# Side-chain replacements in a nanobody against a single-stranded DNA-binding protein

The target was single-stranded DNA-binding protein from Lacticaseibacillus.

Target sequence: MNNVNLIGRIATDVKTGNGVVSSLLAVHRIYHSQDGQDTDFIPLSVFGHQADNFEKMVKKGQMIGIDGSIKTSEYIDKSTGEKKYGWSVALSHFYLLDSGHHDASPKA

Starting nanobody, numbered sequentially along the chain: EVQLVESGGGLVQPGRSLTLSCAASGFTLDGLLAGWYRQAPGKQRELVAAIYRELEIYADSVKGRFTISRDNAKNSIYLQMNSLRPEDTALYYCAAKDLHTGKRYWGQGTQVTVSS

Structure prediction before any mutation:
């Protein structure tokens, strides 16, 4: 089972390229982490019919709920030649959680 | 070795413009969340603007006045600051974060002072 459930605010305007809609979801941490950061920026990728809906309905600053799955990837750092790993949330569904436009002011 | 180096800070009058630059060495900015934070005396450090791939983040207080950009060929980011106000006075830090590992890099900061 590969299932992710998040609630957060959309931190960026959405961008569409090659049939994929991309954004960052700002998610507040429950505890203060050891690195001093209170917010995680979670890369979102939206495909297919949901990409069209997301682009039309979702604006920067909106609080949304999502469900989706982790998608992993590998790449080579051009400066060091070392293998690096990436991931994003492949969005399955989203839910608008506020009644109006709200400013997102991401922290650290 | 590994560092972020800021430049372009200074003293300017309200309503004027500045461009901050930040160059990375020892690692690649492409693929990282790279951006600018600022800290005024007695305040907490706050995010000003950041860029991740083609996605841009701006604090509400700077939206419409500041523009972030990235030049991958120069391994650098820039902050164009227009219509500067006294409340923009702060030490501005360049930072980068790998969203996948949590690895983070900080610059030493460049002072921006907006005063008559």
């Amino acid at each position: 089972m590969n299932n992710v459930n998040l609630i957060g605010r959309i931190a960026t305007d959405v961008k569409t390229g090659n049939g994929v809609v991309s954004s960052l979801l700002a998610v507040h941490r429950i505890y203060h982490s050891q690195d001093g950061q209170d917010t995680d920026f979670i890369p979102l990728s939206v495909f297919g019919h949901q990409a069209d809906n997301f682009e039309k309905m979702v604006k920067k600053g909106q609080m949304i709920g999502i469900d989706g799955s982790i998608k992993t990837s590998e790449y080579i750092d051009k400066s060091t030649g070392e293998k690096k790993y990436g991931w994003s949330v492949a969005l399955s569904h989203f839910y608008l959680l506020d009644s109006g436009h709200h400013d997102a002011s991401p922290k650290a | 070795e590994v560092q972020l180096v800021e430049s372009g800070g200074g003293l300017v009058q309200p309503g004027r413009s500045l461009t901050l630059s930040c160059a990375a060495s020892g690692f690649t900015l492409d693929g990282l969340l790279a951006g600018w934070y600022r800290q005024a005396p007695g305040k907490q450090r706050e995010l000003v603007a950041a860029i991740y791939r083609e996605l841009e983040i701006y604090a509400d207080s700077v939206k419409g006045r500041f523009t972030i950009s990235r030049d991958n060929a120069k391994n650098s980011i820039y902050l164009q600051m227009n219509s500067l106000r006294p409340e923009d006075t702060a030490l501005y830090y360049c930072a980068a974060k790998d969203l996948h590992t949590g690895k983070r890099y900080w610059g030493q900061g460049t002072q921006v002072t907006v005063s008559s």

All structures and binding changes described here were computed predictions, not measurements.

## 1. Thr28Leu + Glu54Tyr

The predicted effect of Thr28Leu + Glu54Tyr on binding was negative relative to the starting design. In the binder, Thr28 of CDR1 had hydrogen-bonded to target Asp77 and the Ser79 backbone, while Glu54 of CDR2 had only grazed target Lys15. A leucine side chain cannot form such bonds, but the new complex could not be modelled reliably, and neither replacement could be singled out.

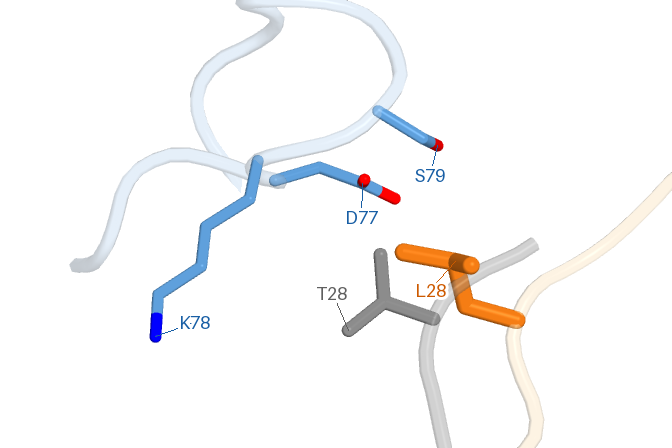
Thr28Leu beside target Asp77, Lys78 and Ser79, with the old side chain gray, the new one orange and target residues blue. Throughout, dashed lines are the polar contacts of just the one model drawn; the text counts only contacts that most of the models share.

## 2. Tyr105Phe

Tyr105Phe made no appreciable difference to predicted complex formation. Neither ring at this CDR3 position kept steady contact with the target, so the hydroxyl probably had little to contribute. The starting design was retained.

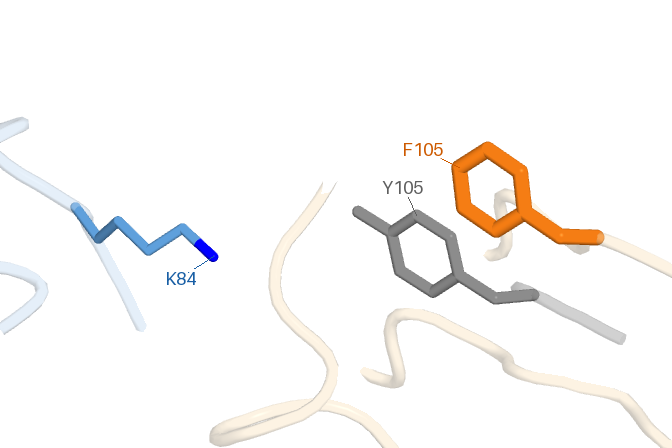
Tyr105Phe with target Lys84.

## 3. His100Gly + Arg104Thr

His100Gly + Arg104Thr left predicted binding essentially unchanged and was not kept. In CDR3, His100 had rested against target Gly86 and Trp87 and hydrogen-bonded to the latter, and Arg104 had hydrogen-bonded to target Gln37. The glycine only brushed Trp87, and the threonine found no lasting partner. The old contacts may have been dispensable, or the two replacements may have offset each other.

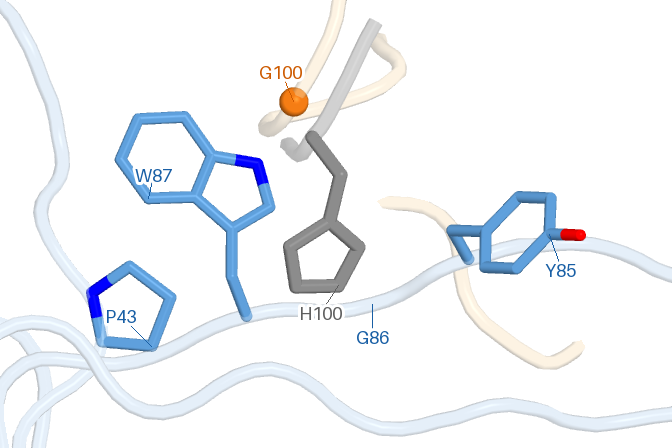
His100Gly with target Pro43, Gly86 and Trp87.

## 4. Lys97Trp + His100Tyr

Given Lys97Trp + His100Tyr, predicted binding dropped. Binder Lys97 had sat near the like-charged target Arg29, and binder His100 against target Gly86 and Trp87. Removing the charge might have eased repulsion, but no dependable binding orientation emerged. Two larger aromatic side chains may have crowded CDR3.

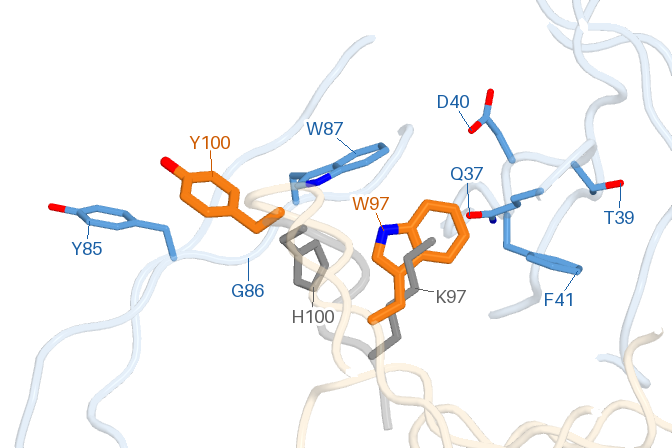
Lys97Trp + His100Tyr with target Asp40, Phe41 and Trp87.

## 5. Leu33Asp + Glu54Asp

In the modelled complex, the Leu33Asp + Glu54Asp design bound less favorably than the best design so far, still the starting one. Leu33 of CDR1 had packed against target Phe41, whereas binder Glu54 had scarcely reached target Lys15. The new contacts were uncertain. Placing a carboxylate against a nonpolar ring was a plausible cost, though it was not tested alone.

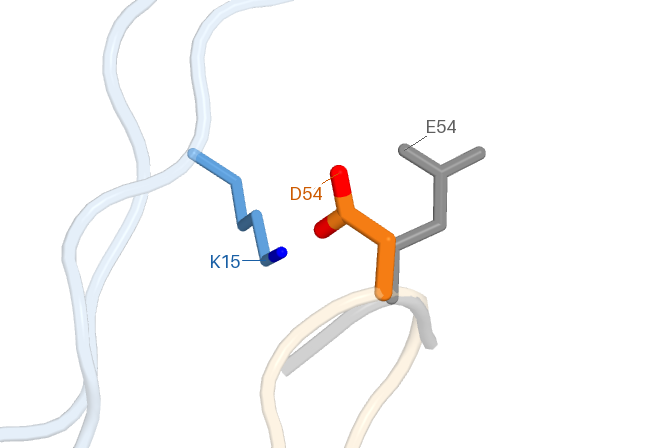
Glu54Asp with target Lys15, overlaid on the earlier design's pose.

## 6. Leu55Thr

As a result of Leu55Thr, predicted affinity decreased. Leu55 of CDR2 had nestled among target Thr12, Lys15, Ser22 and Ser23. The threonine design could not be placed with confidence, but its shorter, more polar side chain probably filled this site less well.

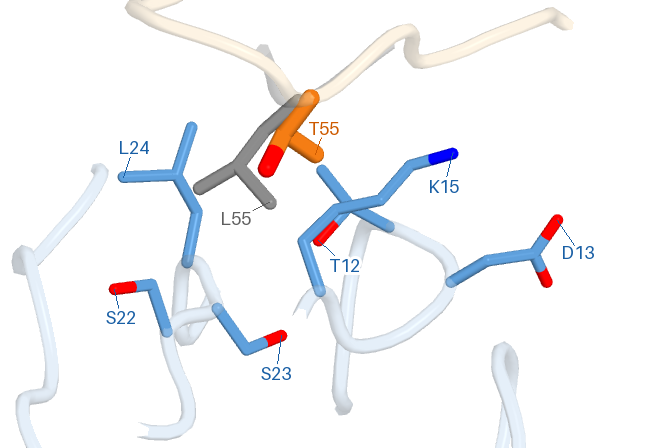
Leu55Thr with target Thr12, Lys15, Ser22 and Ser23, overlaid on the earlier design's pose.

## 7. Arg53Phe + Arg104Ile

The computed effect of Arg53Phe + Arg104Ile on binding was positive, and this became the best design so far. Arg53 of CDR2 had lacked a steady partner, whereas the phenylalanine lay against target Tyr75. In CDR3, Ile104 packed against target Gln37 where the arginine had hydrogen-bonded.

The pair added nonpolar contact and removed two flexible, charged side chains, either of which could have helped. The gain came even though binder Thr28 lost its hydrogen bonds to target Asp77 and Ser79, which suggested that those bonds were not essential.

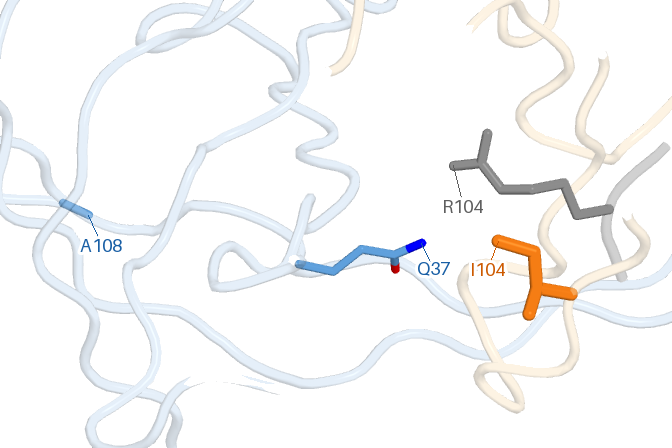
Arg104Ile with target Gln37 and Ala108.

## 8. Tyr58Asp + Leu99Met

Tyr58Asp + Leu99Met brought a further gain in predicted complex formation, and both replacements were carried forward. Tyr58 of CDR2 had only skimmed target Lys60, but the aspartate formed a salt bridge with it, and binder Lys63 no longer lay close to that positive charge. In CDR3, Leu99 had packed against target Phe41; the methionine instead met target Pro43 and hydrogen-bonded through its backbone to target Trp87. Better charge pairing was a reasonable explanation, although the two contributions were not separated.

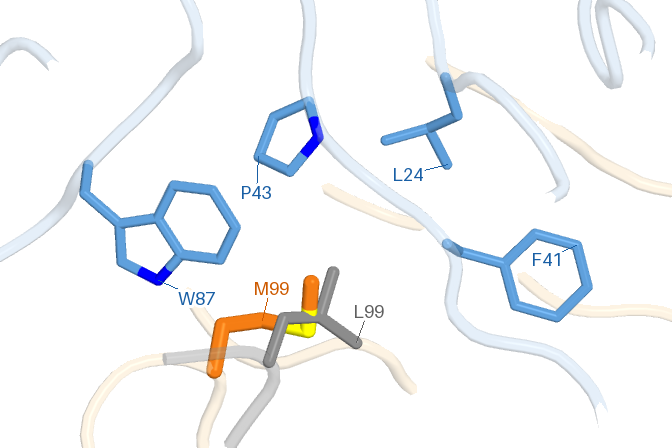
Leu99Met with target Leu24, Phe41, Pro43 and Trp87.

## 9. Leu55Ile

Leu55Ile greatly weakened predicted binding compared with the best design so far. Binder Leu55 had fitted against target Thr12, Lys15, Ser22, Ser23 and Leu24, and with isoleucine no trustworthy arrangement of the complex was found. The two residues match in size and are both hydrophobic, so shape probably mattered: isoleucine, like threonine, branches next to the backbone.

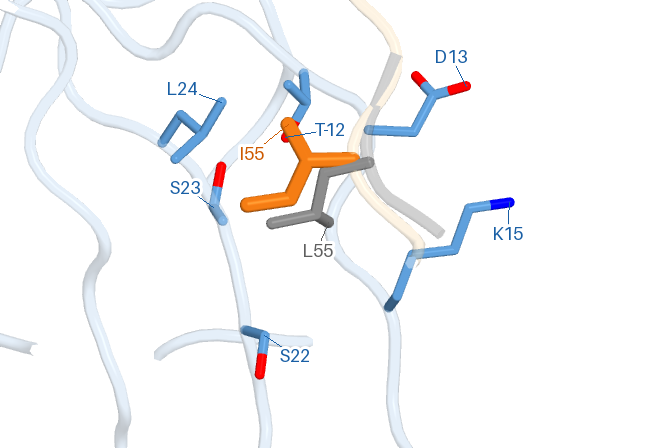
Leu55Ile with target Thr12, Lys15, Ser22 and Leu24, overlaid on the earlier design's pose.

## 10. Thr28Ser

With Thr28Ser, predicted binding rose, and the replacement was kept. In the preceding best design, binder Thr28 had again hydrogen-bonded to target Asp77 and Ser79; serine retained only the bond to Asp77. Nearby, binder Asp30 gained a backbone hydrogen bond to target Tyr75 and settled against target Asp77 despite their like charges. Dropping a methyl group while keeping the hydroxyl may have let CDR1 sit closer.

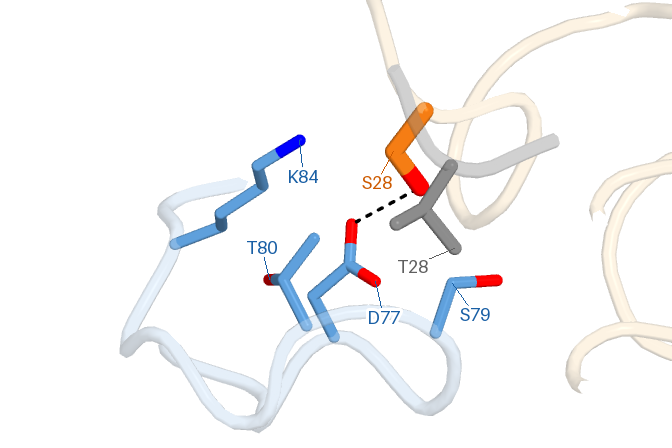
Thr28Ser with target Asp77, Ser79 and Thr80.

## 11. Asp30Phe + Met99Leu

In the model, the Asp30Phe + Met99Leu design bound about as favorably as the best design so far and was not adopted. Binder Phe30 packed against target Tyr75, Asp77 and Lys78 without the aspartate's charge conflict, but exchanged hydrogen bonds to Tyr75 and Lys78 for a backbone bond to target Lys84. Binder Leu99 contacted target Leu24, Phe41 and Pro43 and lacked the methionine's backbone bond to Trp87. Elsewhere in the binder, His100 gained contacts and Asn72 lost them, so gains and losses may have cancelled.

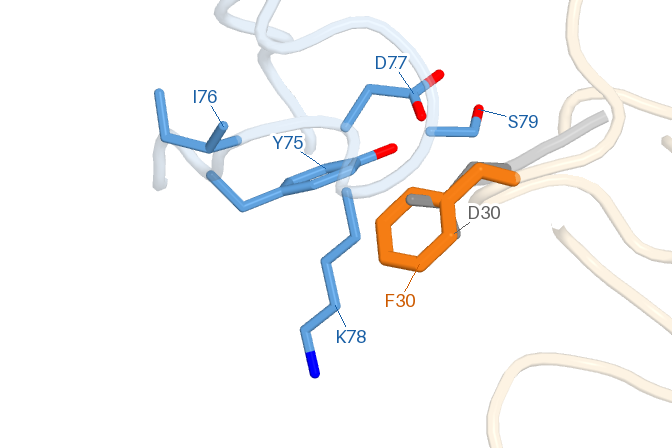
Asp30Phe with target Tyr75, Asp77 and Lys78.

## 12. Leu55Phe

As a result of Leu55Phe, expected affinity decreased sharply. The ring touched the same target residues as the leucine, but binder Asp30 lost its backbone bond to target Tyr75, and binder Met99 came away from target Pro43. The extra bulk may have shifted the nanobody enough to disturb its other loops.

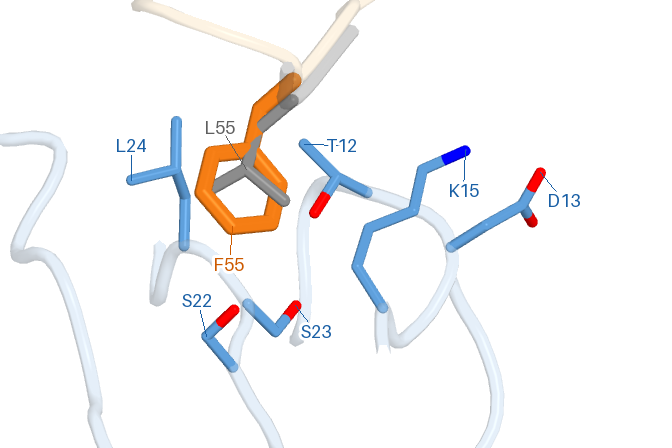
Leu55Phe with target Thr12, Lys15, Ser22 and Leu24.

## 13. Ile104Met

The predicted effect of Ile104Met on binding was neutral, and isoleucine stayed. Binder Ile104 had leaned on target Gln37, whereas methionine made only glancing contact with Asp35 and Gln37. Binder Ile57 also lost touch with target Ala11. These particular contacts apparently counted for little.

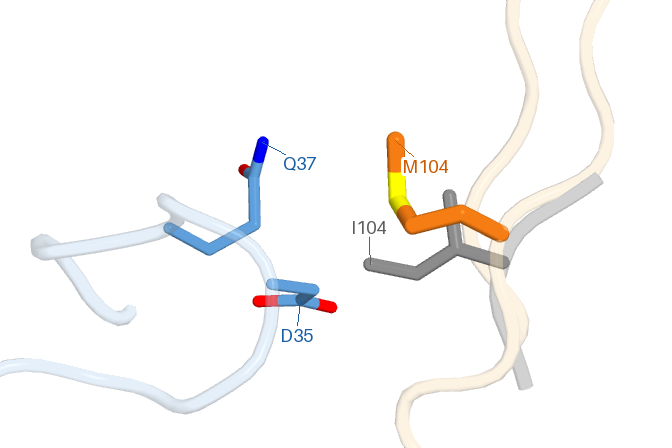
Ile104Met with target Asp35 and Gln37.

## 14. Asp30Asn

The consequence of Asp30Asn for predicted complex formation was a loss. The amide removed the like-charge pairing with target Asp77 and hydrogen-bonded to it, while its backbone bonded to target Lys84. However, the bonds to target Tyr75 and Lys78 disappeared, and the binder's framework residue Asn72 lost its hold on target Lys78 and Ser79. The phenylalanine design had shared these losses, but its added packing may have compensated for them.

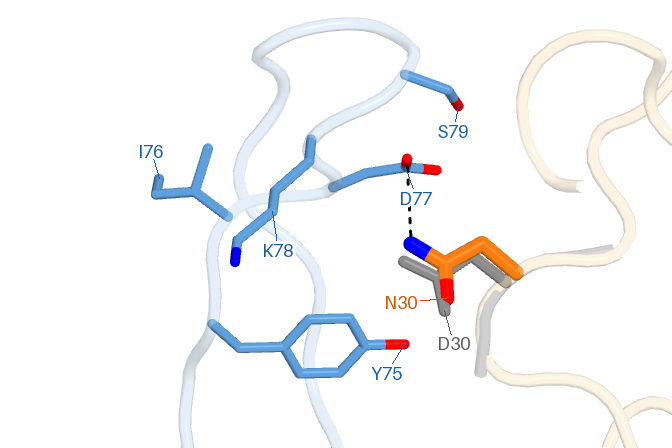
Asp30Asn with target Tyr75, Asp77, Lys78 and Ser79.

## 15. Gly31Ser

Gly31Ser severely weakened modelled binding. Gly31 of CDR1 had hardly touched target Tyr75, and serine packed against it. At the same time, binder Phe53 lost its contact with that ring, and binder Asp30 lost both its bond to Tyr75 and its packing against target Asp77. Even a small side chain here seemed to displace more useful interactions.

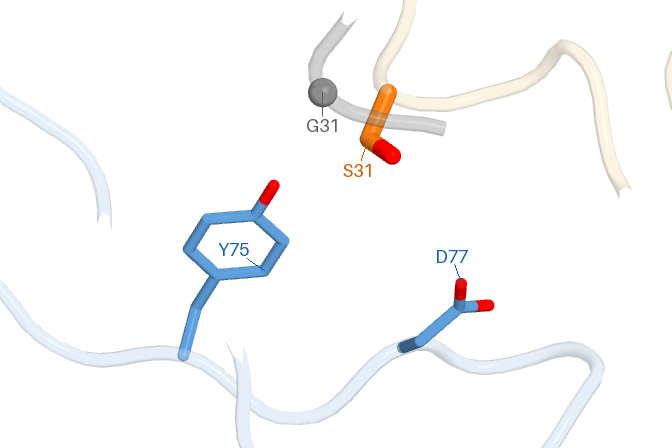
Gly31Ser with target Tyr75 and Asp77.

## 16. Gly31Gln + Ile57Met

Given Gly31Gln + Ile57Met, predicted binding dropped. Binder Gln31 lay against target Tyr75, and binder Asp30 again lost its bond to that residue and its contact with target Asp77, although binder Ser28 gained hydrogen bonds. In CDR2, Ile57 had packed against target Ala11, Leu24 and Phe41, whereas methionine only brushed target Ala11, Thr12 and Lys60. Either replacement could have hurt, and the contacts did not establish why the loss was smaller than with Gly31Ser.

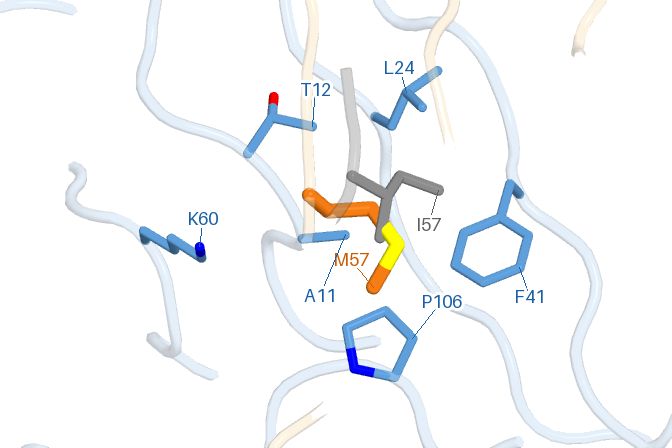
Ile57Met with target Ala11, Thr12, Leu24, Phe41 and Lys60.

## The best design and what the target wanted

The best design overall was design 10, which carried Thr28Ser + Arg53Phe + Tyr58Asp + Leu99Met + Arg104Ile. It was predicted to bind far better than the start, and its interface was modelled with confidence.

Final sequence: EVQLVESGGGLVQPGRSLTLSCAASGFSLDGLLAGWYRQAPGKQRELVAAIYFELEIDADSVKGRFTISRDNAKNSIYLQMNSLRPEDTALYYCAAKDMHTGKIYWGQGTQVTVSS

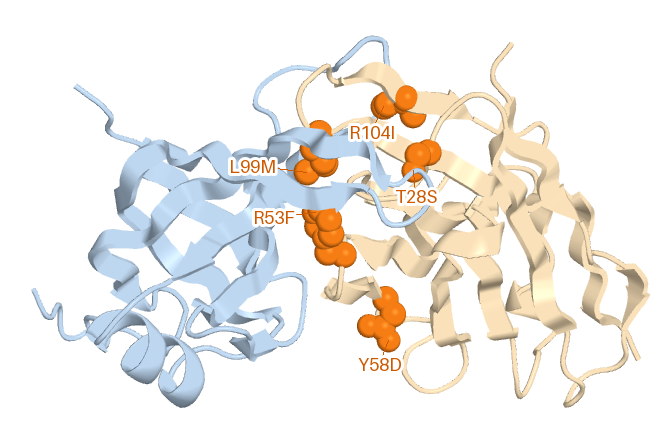
The whole final complex, with the target pale blue, the binder pale orange and side chains that differ from the start as orange spheres.

The predictions favored a hydrophobic surface over the target strands bearing Leu24, Phe41 and Pro43, supplied by binder Leu33, Leu47, Tyr52, Leu55, Ile57 and Met99. Binder position 55 was especially demanding: leucine outperformed threonine, isoleucine and phenylalanine.

Around target Tyr75 and Asp77, they favored a binder with a small hydroxyl-bearing serine at 28, aspartate over asparagine at 30, and glycine at 31. An aromatic ring at binder position 53 facing Tyr75 and an acidic side chain at 58 facing target Lys60 each belonged to a favorable pair, although neither was tested alone. Binder positions 104 and 105 tolerated the replacements tried.

The predictions argued against reshaping binder Leu55, adding a side chain at 31 and, less certainly, putting a charge at 33 or bulky rings at both 97 and 100. A new contact or a relieved charge conflict was no assurance of improvement when neighboring residues lost their own contacts.